# Shaping a nanobody against GlcT

The target is a PRD domain of the protein GlcT from Staphylococcus epidermidis. The site spans helices and loops, mixing aromatic and aliphatic side chains with histidines and charged residues.

Target sequence: LGEDHVVQAVIESVNIINESGLITDDKNLVVALTDHIIYAYKRLKQHQMITNPFVIETKHLYSNAYNVARKVIDKLNKTLDVHFPEDEIGFIALHIASNSEKLSIH

Starting nanobody (VHH), 118 residues: EVQLVESGGGLVQPGGSLTLSCAASGFTISDYIMAWYRQAPGKKRELVAGIRNKRLTSYMDSVKGRFTISRDNAKNSVYLQMNSLRAEDTAVYYCAALDLNTGLYNYWGQGTLVTVSS

In silico complex, binder last:
Amino acid sequence: LGEDHVVQAVIESVNIINESGLITDDKNLVVALTDHIIYAYKRLKQHQMITNPFVIETKHLYSNAYNVARKVIDKLNKTLDVHFPEDEIGFIALHIASNSEKLSIH
Amino acid sequence: EVQLVESGGGLVQPGGSLTLSCAASGFTISDYIMAWYRQAPGKKRELVAGIRNKRLTSYMDSVKGRFTISRDNAKNSVYLQMNSLRAEDTAVYYCAALDLNTGLYNYWGQGTLVTVSS
């Protein structure tokens, strides 16, 4: 599993988010997701456990962002042949929700 | 120098209250998820409460309704209001900062001891 497959997975993830209509072509989101997905993959390979304190609350408060994040994680799992925990869906959703709130102001 | 410094711990009787504070220096908490963890002797460290913003907070079941987490980004500080304290709340309480980009806790405080005893 080379770095090129991770880059492809990031590109696919950005496309899913753009197609959702929640937020599109946000360069800050692209950078944050790129870093997060790379770190998430490294954590999984190193068997590092994480705890997202807000998985349940994020599903409730930011349900649209969470549903898009689930599609992203499903795609990452297939492309990288891994099984990310639900905690990672929560982190992706928080990235989407944070940038959507910023854009919704204008 | 990056630091998280907890304060406000102490000895309190059951049913009492304490306010824990966590002051951050060397970085800005506004982009972090802030959390309180606790560890009692002989037990695993556990998440007590977390906060991203006023609308997104989380609590462990046993402290819901008794503890309130808050943050003041202008003061670069996080707080834990602990009411109706019980003996099982006795622990060292740690403040921690979770980096959304890495999914890892970048910074931990040294802890402040809360003892709930008659």

All structures and outcomes here are computed predictions rather than laboratory measurements. Numbering runs sequentially along each chain, not by an antibody scheme, and residues belong to the nanobody unless marked as the target's. Each mutant is made from, and compared with, the working design, meaning the best so far.

## p.Thr102Ile

Thr102, in CDR3, rests against target Tyr39, and its backbone hydrogen-bonds to target Arg43. Is it true, as a colleague thinks, that isoleucine here binds more poorly?

Prediction: No, binding is comparable, and the starting design stays.

Isoleucine keeps both contacts, suggesting that the threonine hydroxyl contributes little.

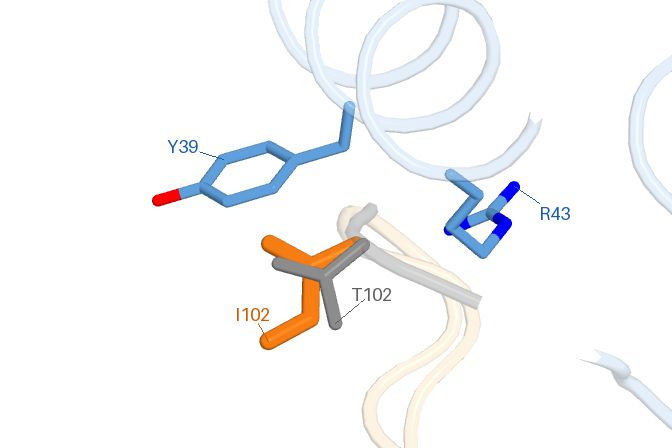
The p.Thr102Ile substitution, with the old side chain gray, the new one orange, and target Tyr39 and Arg43 blue. The close-ups each come from a single predicted structure, whose polar contacts are dashed; the text follows the consensus of the predictions, so the two can differ.

## p.Ile33Ala

Ile33, in CDR1, lies against target Phe54. How does alanine affect the thermodynamic favorability of binding?

Prediction: It goes up, and this becomes the working design.

Ala33 still meets target Phe54, and Leu98 gains target Pro53, although Ser58 loses a hydrogen bond to target Glu57. The smaller side chain may let the surfaces settle together.

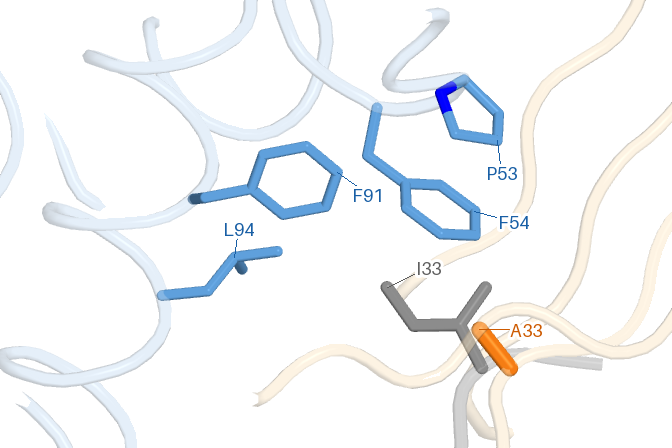
The p.Ile33Ala substitution with target Pro53, Phe54, Phe91 and Leu94.

## p.Arg52His + p.Lys54Glu + p.Leu100Ile

In CDR2, Arg52 contacts target Phe54 and hydrogen-bonds to target Ser98, while Lys54 has no steady partner. CDR3's Leu100 touches target Phe91. Do these substitutions enhance binding?

Prediction: No, it is essentially unaltered, and none is kept.

His52 retains only target Phe54, and Glu54 stays free. Ile100 meets target Leu94, its backbone bonding to target His36 and His95. Gains and losses may cancel.

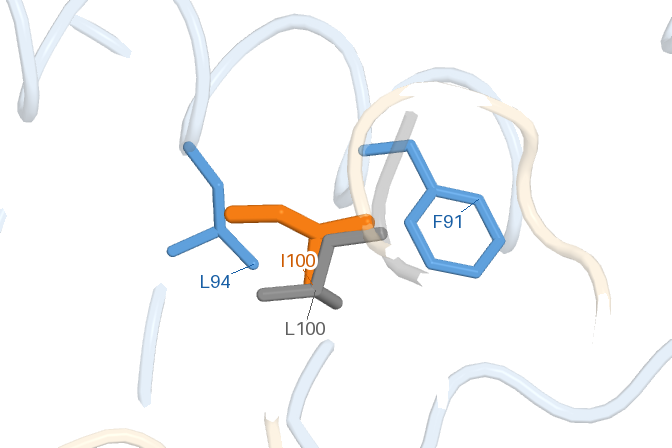
The p.Leu100Ile substitution with target Phe91 and Leu94.

## p.Arg55Tyr + p.Gly103Asp + p.Leu104Tyr

CDR2's Arg55 forms a salt bridge with target Glu101. In CDR3, Gly103 grazes target His36, Arg43, Ile50 and Phe91, and Leu104 leans on target Tyr39 and Arg43. Does this mutant damage binding?

Prediction: It does; binding suffers greatly, and the mutant is dropped.

No reliable bound arrangement emerges, so contacts cannot show which substitution is responsible.

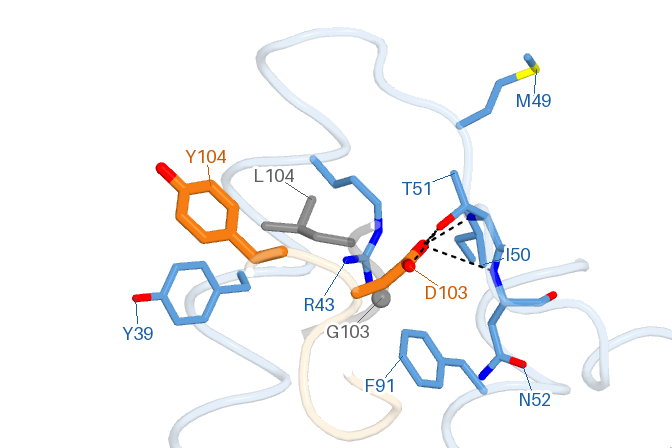
The p.Gly103Asp + p.Leu104Tyr substitutions amid target residues including Tyr39, Arg43, Ile50 and Phe91.

## p.Thr102Arg + p.Gly103Asn

Thr102 engages target Tyr39 and Arg43, while neighboring Gly103 makes only glancing contacts. What do arginine and asparagine do to binding?

Prediction: They impair it and are discarded.

Arg102 adds a salt bridge to target Asp35, and Asn103 hydrogen-bonds to target His36 and Glu88. Asn103 also touches target Phe91, which Leu98 loses. The new bonds may not repay the cost of burying polar groups and disturbing that packing.

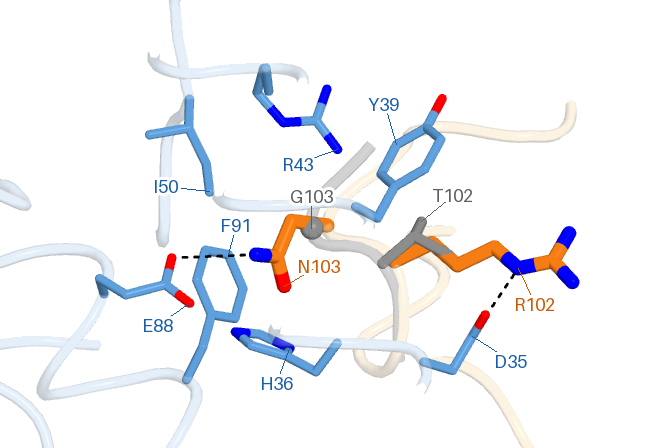
The p.Thr102Arg + p.Gly103Asn substitutions amid target residues including Asp35, His36, Glu88 and Phe91.

## p.Arg52Leu + p.Arg55Val + p.Asn101Ser

Arg52 and Arg55 make polar contacts with target Ser98 and Glu101, respectively. CDR3's Asn101 touches target His95 and bonds through its backbone to target His36. Does this mutant retain, exceed or fall short of the working design's binding?

Prediction: It retains it, and the working design stands.

Leu52 meets target Phe54 and Ile105, Val55 skims target Leu61, and Ser101 keeps the backbone bond. The arginines' polar contacts appear replaceable.

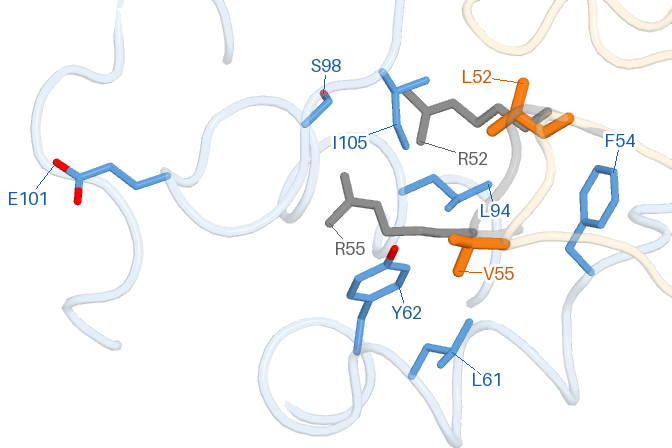
The p.Arg52Leu + p.Arg55Val substitutions amid target residues including Phe54, Leu61, Ser98, Glu101 and Ile105.

## p.Arg52Tyr + p.Leu104Thr

Arg52 reaches target Phe54 and Ser98, and Leu104 lies against target Tyr39 and Arg43. Is a colleague justified in expecting poorer binding from tyrosine and threonine?

Prediction: No, binding is stronger, and both are carried forward.

Tyr52 contacts target Phe54 and Ile105, and Thr104 hydrogen-bonds to target Arg43. A polar partner may suit that arginine better than leucine, though either substitution could supply the gain.

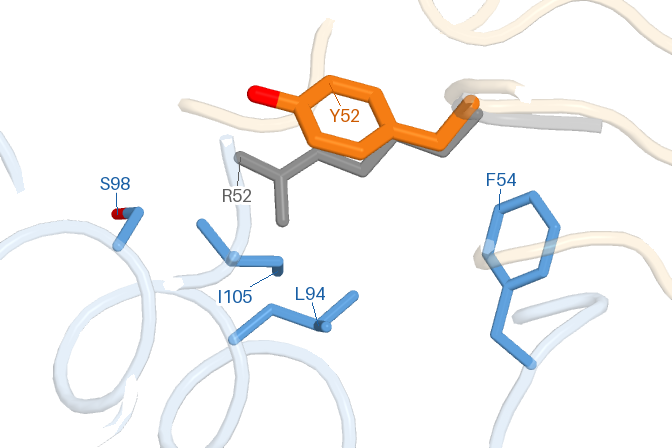
The p.Arg52Tyr substitution with target Phe54, Leu94, Ser98 and Ile105.

## p.Ser58Val + p.Thr102Gln + p.Gly103Phe

Ser58, in CDR2, hydrogen-bonds to the backbone of target Pro53. Thr102 rests on target Tyr39, and Gly103 only brushes the surface. How does the favorability of binding change?

Prediction: It goes down, so the mutant is set aside.

Val58 touches target Phe54 and Glu57 but lacks the bonding hydroxyl. Gln102 bonds to target Tyr39, and Phe103 presses against target His36, Arg43, Ile50 and Phe91. The lost bond or strain from replacing glycine could outweigh these additions.

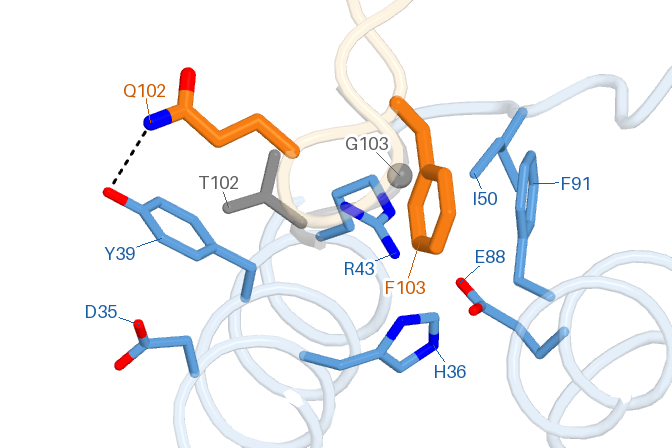
The p.Thr102Gln + p.Gly103Phe substitutions amid target residues including His36, Tyr39, Arg43, Ile50 and Phe91.

## p.Thr104Glu

Thr104 hydrogen-bonds to target Arg43, which projects from a helix. Is binding enhanced by glutamate?

Prediction: Yes, it is enhanced, and Glu104 joins the working design.

Glutamate forms a salt bridge with target Arg43 and lies against target Tyr39. Its negative charge and longer reach probably let it serve both partners.

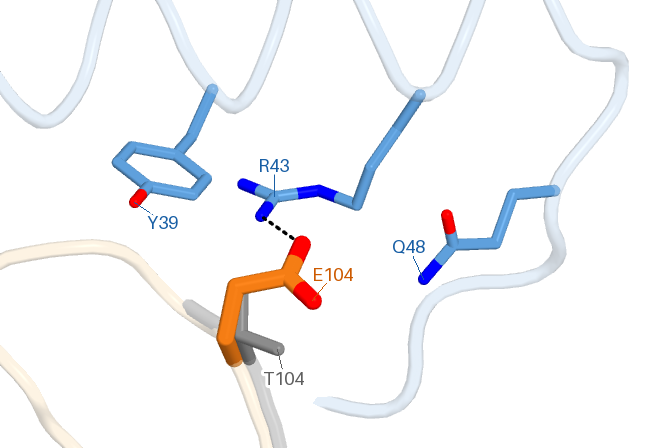
The p.Thr104Glu substitution with target Tyr39, Arg43 and Gln48.

## p.Ser58Lys + p.Asn101Ala

Ser58 bonds to target Pro53 and touches target Glu57, while Asn101's backbone bonds to target His36 and His95. Do lysine and alanine damage binding?

Prediction: They do; binding suffers, and neither is kept.

Lys58 gains a salt bridge to target Glu57 but forfeits serine's hydrogen bond, and framework Leu47 loses target Pro53. Ala101 holds only target His36. The new charge pair apparently cannot offset these losses.

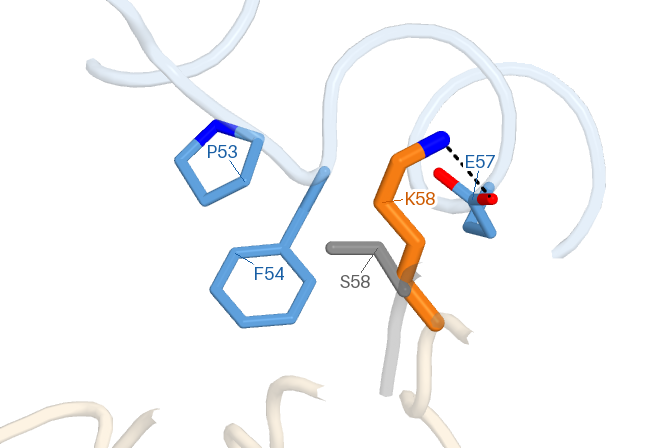
The p.Ser58Lys substitution with target Pro53, Phe54 and Glu57.

## p.Arg55Leu + p.Ser58Phe

Arg55 now only grazes target Leu61 and Ser104, while Ser58 bonds to target Pro53. What do two hydrophobic replacements do to binding?

Prediction: They impair it, and the working design stays.

Leu55 remains marginal. Phe58 lies on target Pro53 and Phe54 without the hydrogen bond, and Tyr105 loses its bond to target Thr51. All three serine replacements have fared worse, which implicates the small hydroxyl side chain, though none came alone.

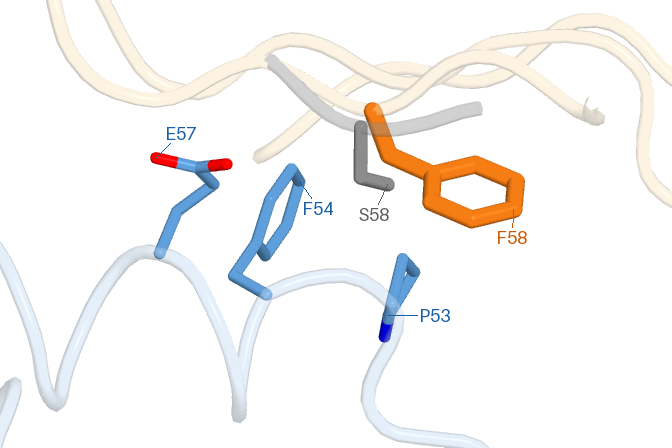
The p.Ser58Phe substitution with target Pro53, Phe54 and Glu57.

## p.Glu104Tyr

Glu104 pairs with target Arg43 and touches target Tyr39. Does the tyrosine mutant match, exceed or fall short of the working design's binding?

Prediction: It falls short, so glutamate remains.

Tyr104 contacts both residues but cannot form a salt bridge, suggesting that charge matters more here than bulk.

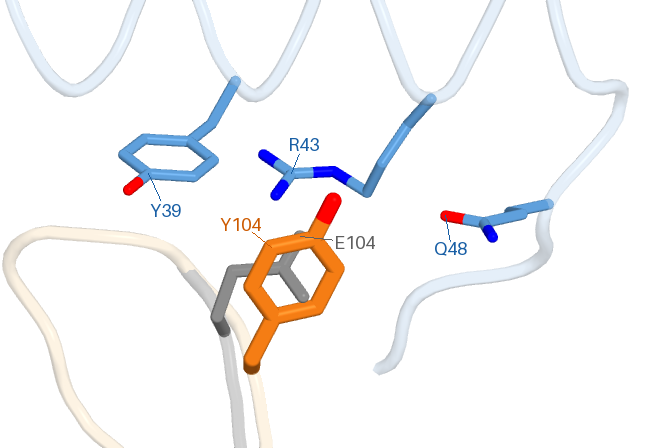
The p.Glu104Tyr substitution with target Tyr39, Arg43 and Gln48.

## p.Asn53Val + p.Tyr105Thr

CDR2's Asn53 has no steady target contact, while CDR3's Tyr105 hydrogen-bonds to the backbone of target Thr51. A colleague expects poorer binding from this pair; do you agree?

Prediction: Yes, binding is far poorer, and both are rejected.

Neither new residue holds the target, and Leu98 and Leu100 lose target Pro53 and Phe91, respectively. Threonine is probably too short to replace tyrosine, though Val53 may contribute.

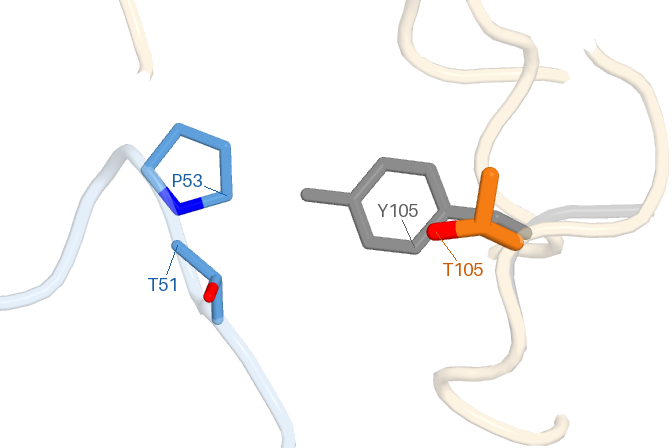
The p.Tyr105Thr substitution with target Thr51 and Pro53.

## p.Lys54Thr

Lys54 has no lasting partner on the target. How does threonine affect the favorability of binding?

Prediction: It is about the same, and lysine stays.

Thr54 is equally unengaged, which probably explains the result, although Tyr52 picks up target His106.

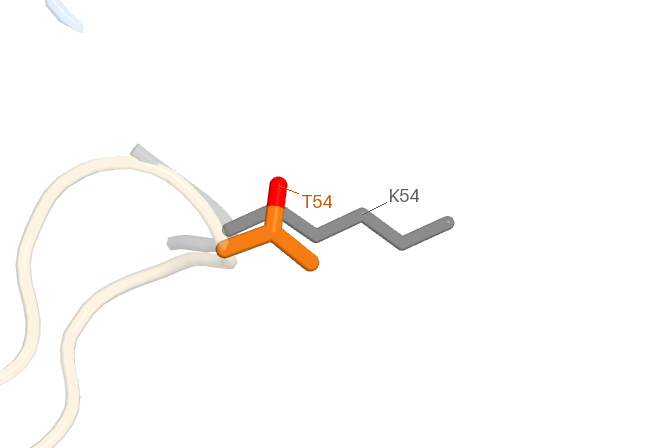
The p.Lys54Thr substitution, with no target residue near enough to draw.

## p.Tyr105Met

Tyr105 bonds to the backbone of target Thr51, in a loop. Does methionine enhance binding?

Prediction: No, it is diminished, and tyrosine is retained.

Met105 finds no steady contact, and Leu98 and Leu100 again lose target Pro53 and Phe91. This lone substitution suggests that tyrosine both supplies a hydrogen bond and positions the rest of CDR3.

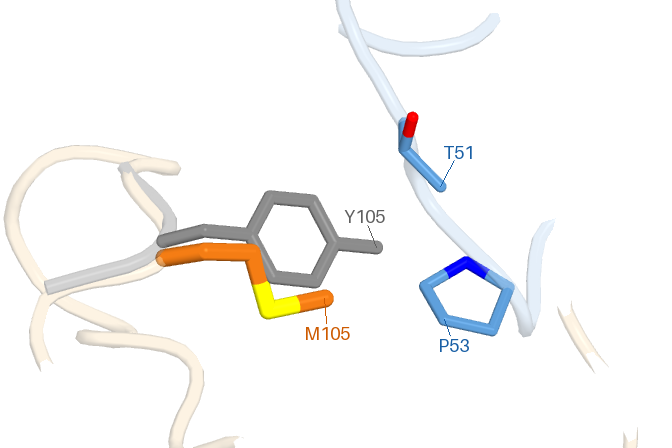
The p.Tyr105Met substitution with target Thr51 and Pro53.

## p.Tyr52Leu + p.Asn101Ser + p.Thr102Ile

Tyr52 rests on target Phe54, Asn101 bonds to target His36 and His95, and Thr102 engages target Tyr39 and Arg43. Does replacing all three damage binding?

Prediction: It doesn't; binding improves slightly, making this the working design.

Leu52 only brushes target Phe54, and Ser101 keeps both backbone bonds. Ile102 adds contact with target Asp35, and Gly103's backbone now bonds to target Arg43. CDR3 may fit a little better, but no single substitution can take the credit.

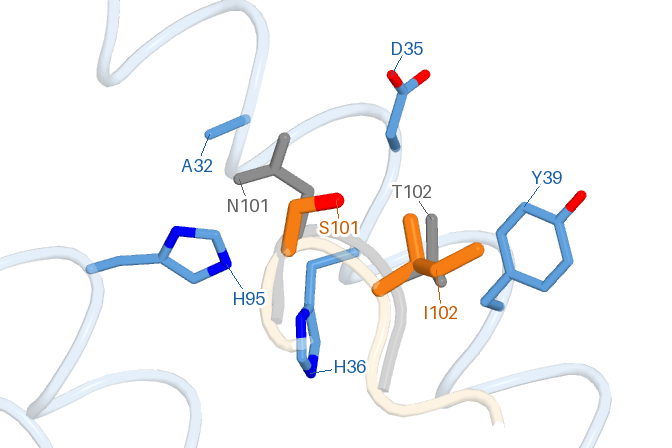
The p.Asn101Ser + p.Thr102Ile substitutions with target Ala32, Asp35, His36, Tyr39 and His95.

## p.Lys54Gly + p.Arg55Val + p.Thr57Ile

In CDR2, Lys54 is unengaged, Arg55 skims target Leu61, Tyr62 and His106, and Thr57 grazes target Phe54 and Glu57. What does this trio do to binding?

Prediction: It leaves binding essentially unchanged and is not adopted.

Val55 settles against target Leu61, Gly54 stays free, and Ile57 remains marginal. These positions seem too peripheral to matter much.

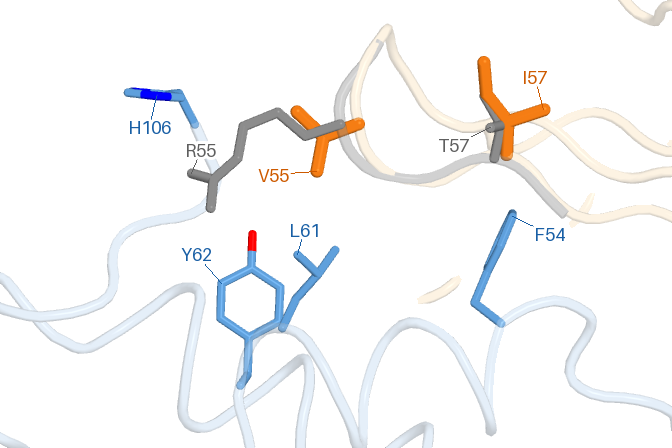
The p.Arg55Val + p.Thr57Ile substitutions with target Phe54, Leu61, Tyr62 and His106.

## p.Arg55Val

Arg55 lightly touches target Leu61, Tyr62 and His106. With valine alone, is binding retained, raised or lowered?

Prediction: It is retained, and arginine stays.

Val55 scarcely reaches target Leu61, so one weak contact probably just replaces another.

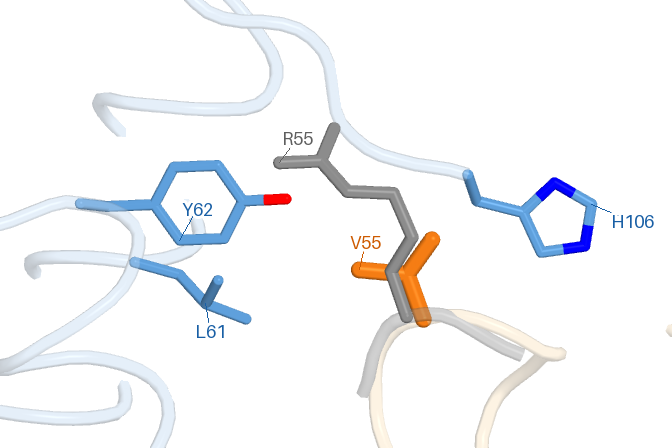
The p.Arg55Val substitution with target Leu61, Tyr62 and His106.

## What GlcT wants from a binder

The best design carries p.Ile33Ala + p.Arg52Leu + p.Asn101Ser + p.Thr102Ile + p.Leu104Glu. It is predicted to bind far better than the start, with moderate confidence in the modelled interface.

Final sequence: EVQLVESGGGLVQPGGSLTLSCAASGFTISDYAMAWYRQAPGKKRELVAGILNKRLTSYMDSVKGRFTISRDNAKNSVYLQMNSLRAEDTAVYYCAALDLSIGEYNYWGQGTLVTVSS

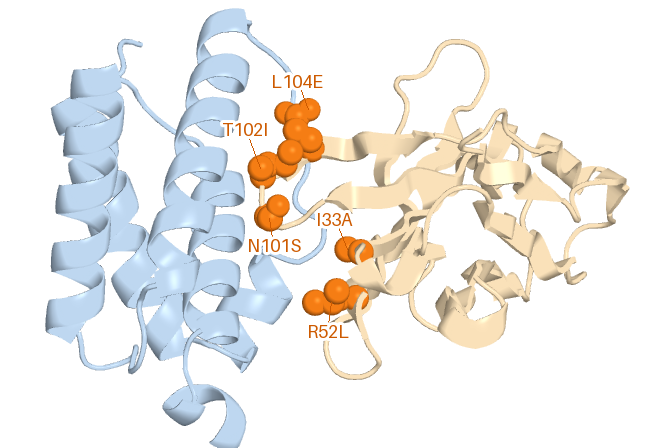
The whole final complex, with the target pale blue, the binder pale orange and side chains that differ from the start as orange spheres.

The predictions favor hydrophobic cover for target Pro53, Phe54, Phe91 and Leu94, supplied by leucines 47, 56, 98 and 100 and a small alanine at 33. They favor a CDR3 whose backbone at 101 to 103 bonds to target His36, His95 and Arg43, with glutamate at 104 facing that arginine. Tyr105 and probably Ser58 secure the target's loop by hydrogen-bonding to its backbone.

Positions 52, 54 and 55 appear more tolerant. The predictions argue against removing the charge at 104 or the tyrosine at 105 and, on the evidence of combined substitutions only, against enlarging Ser58 or Gly103, even when doing so adds contacts.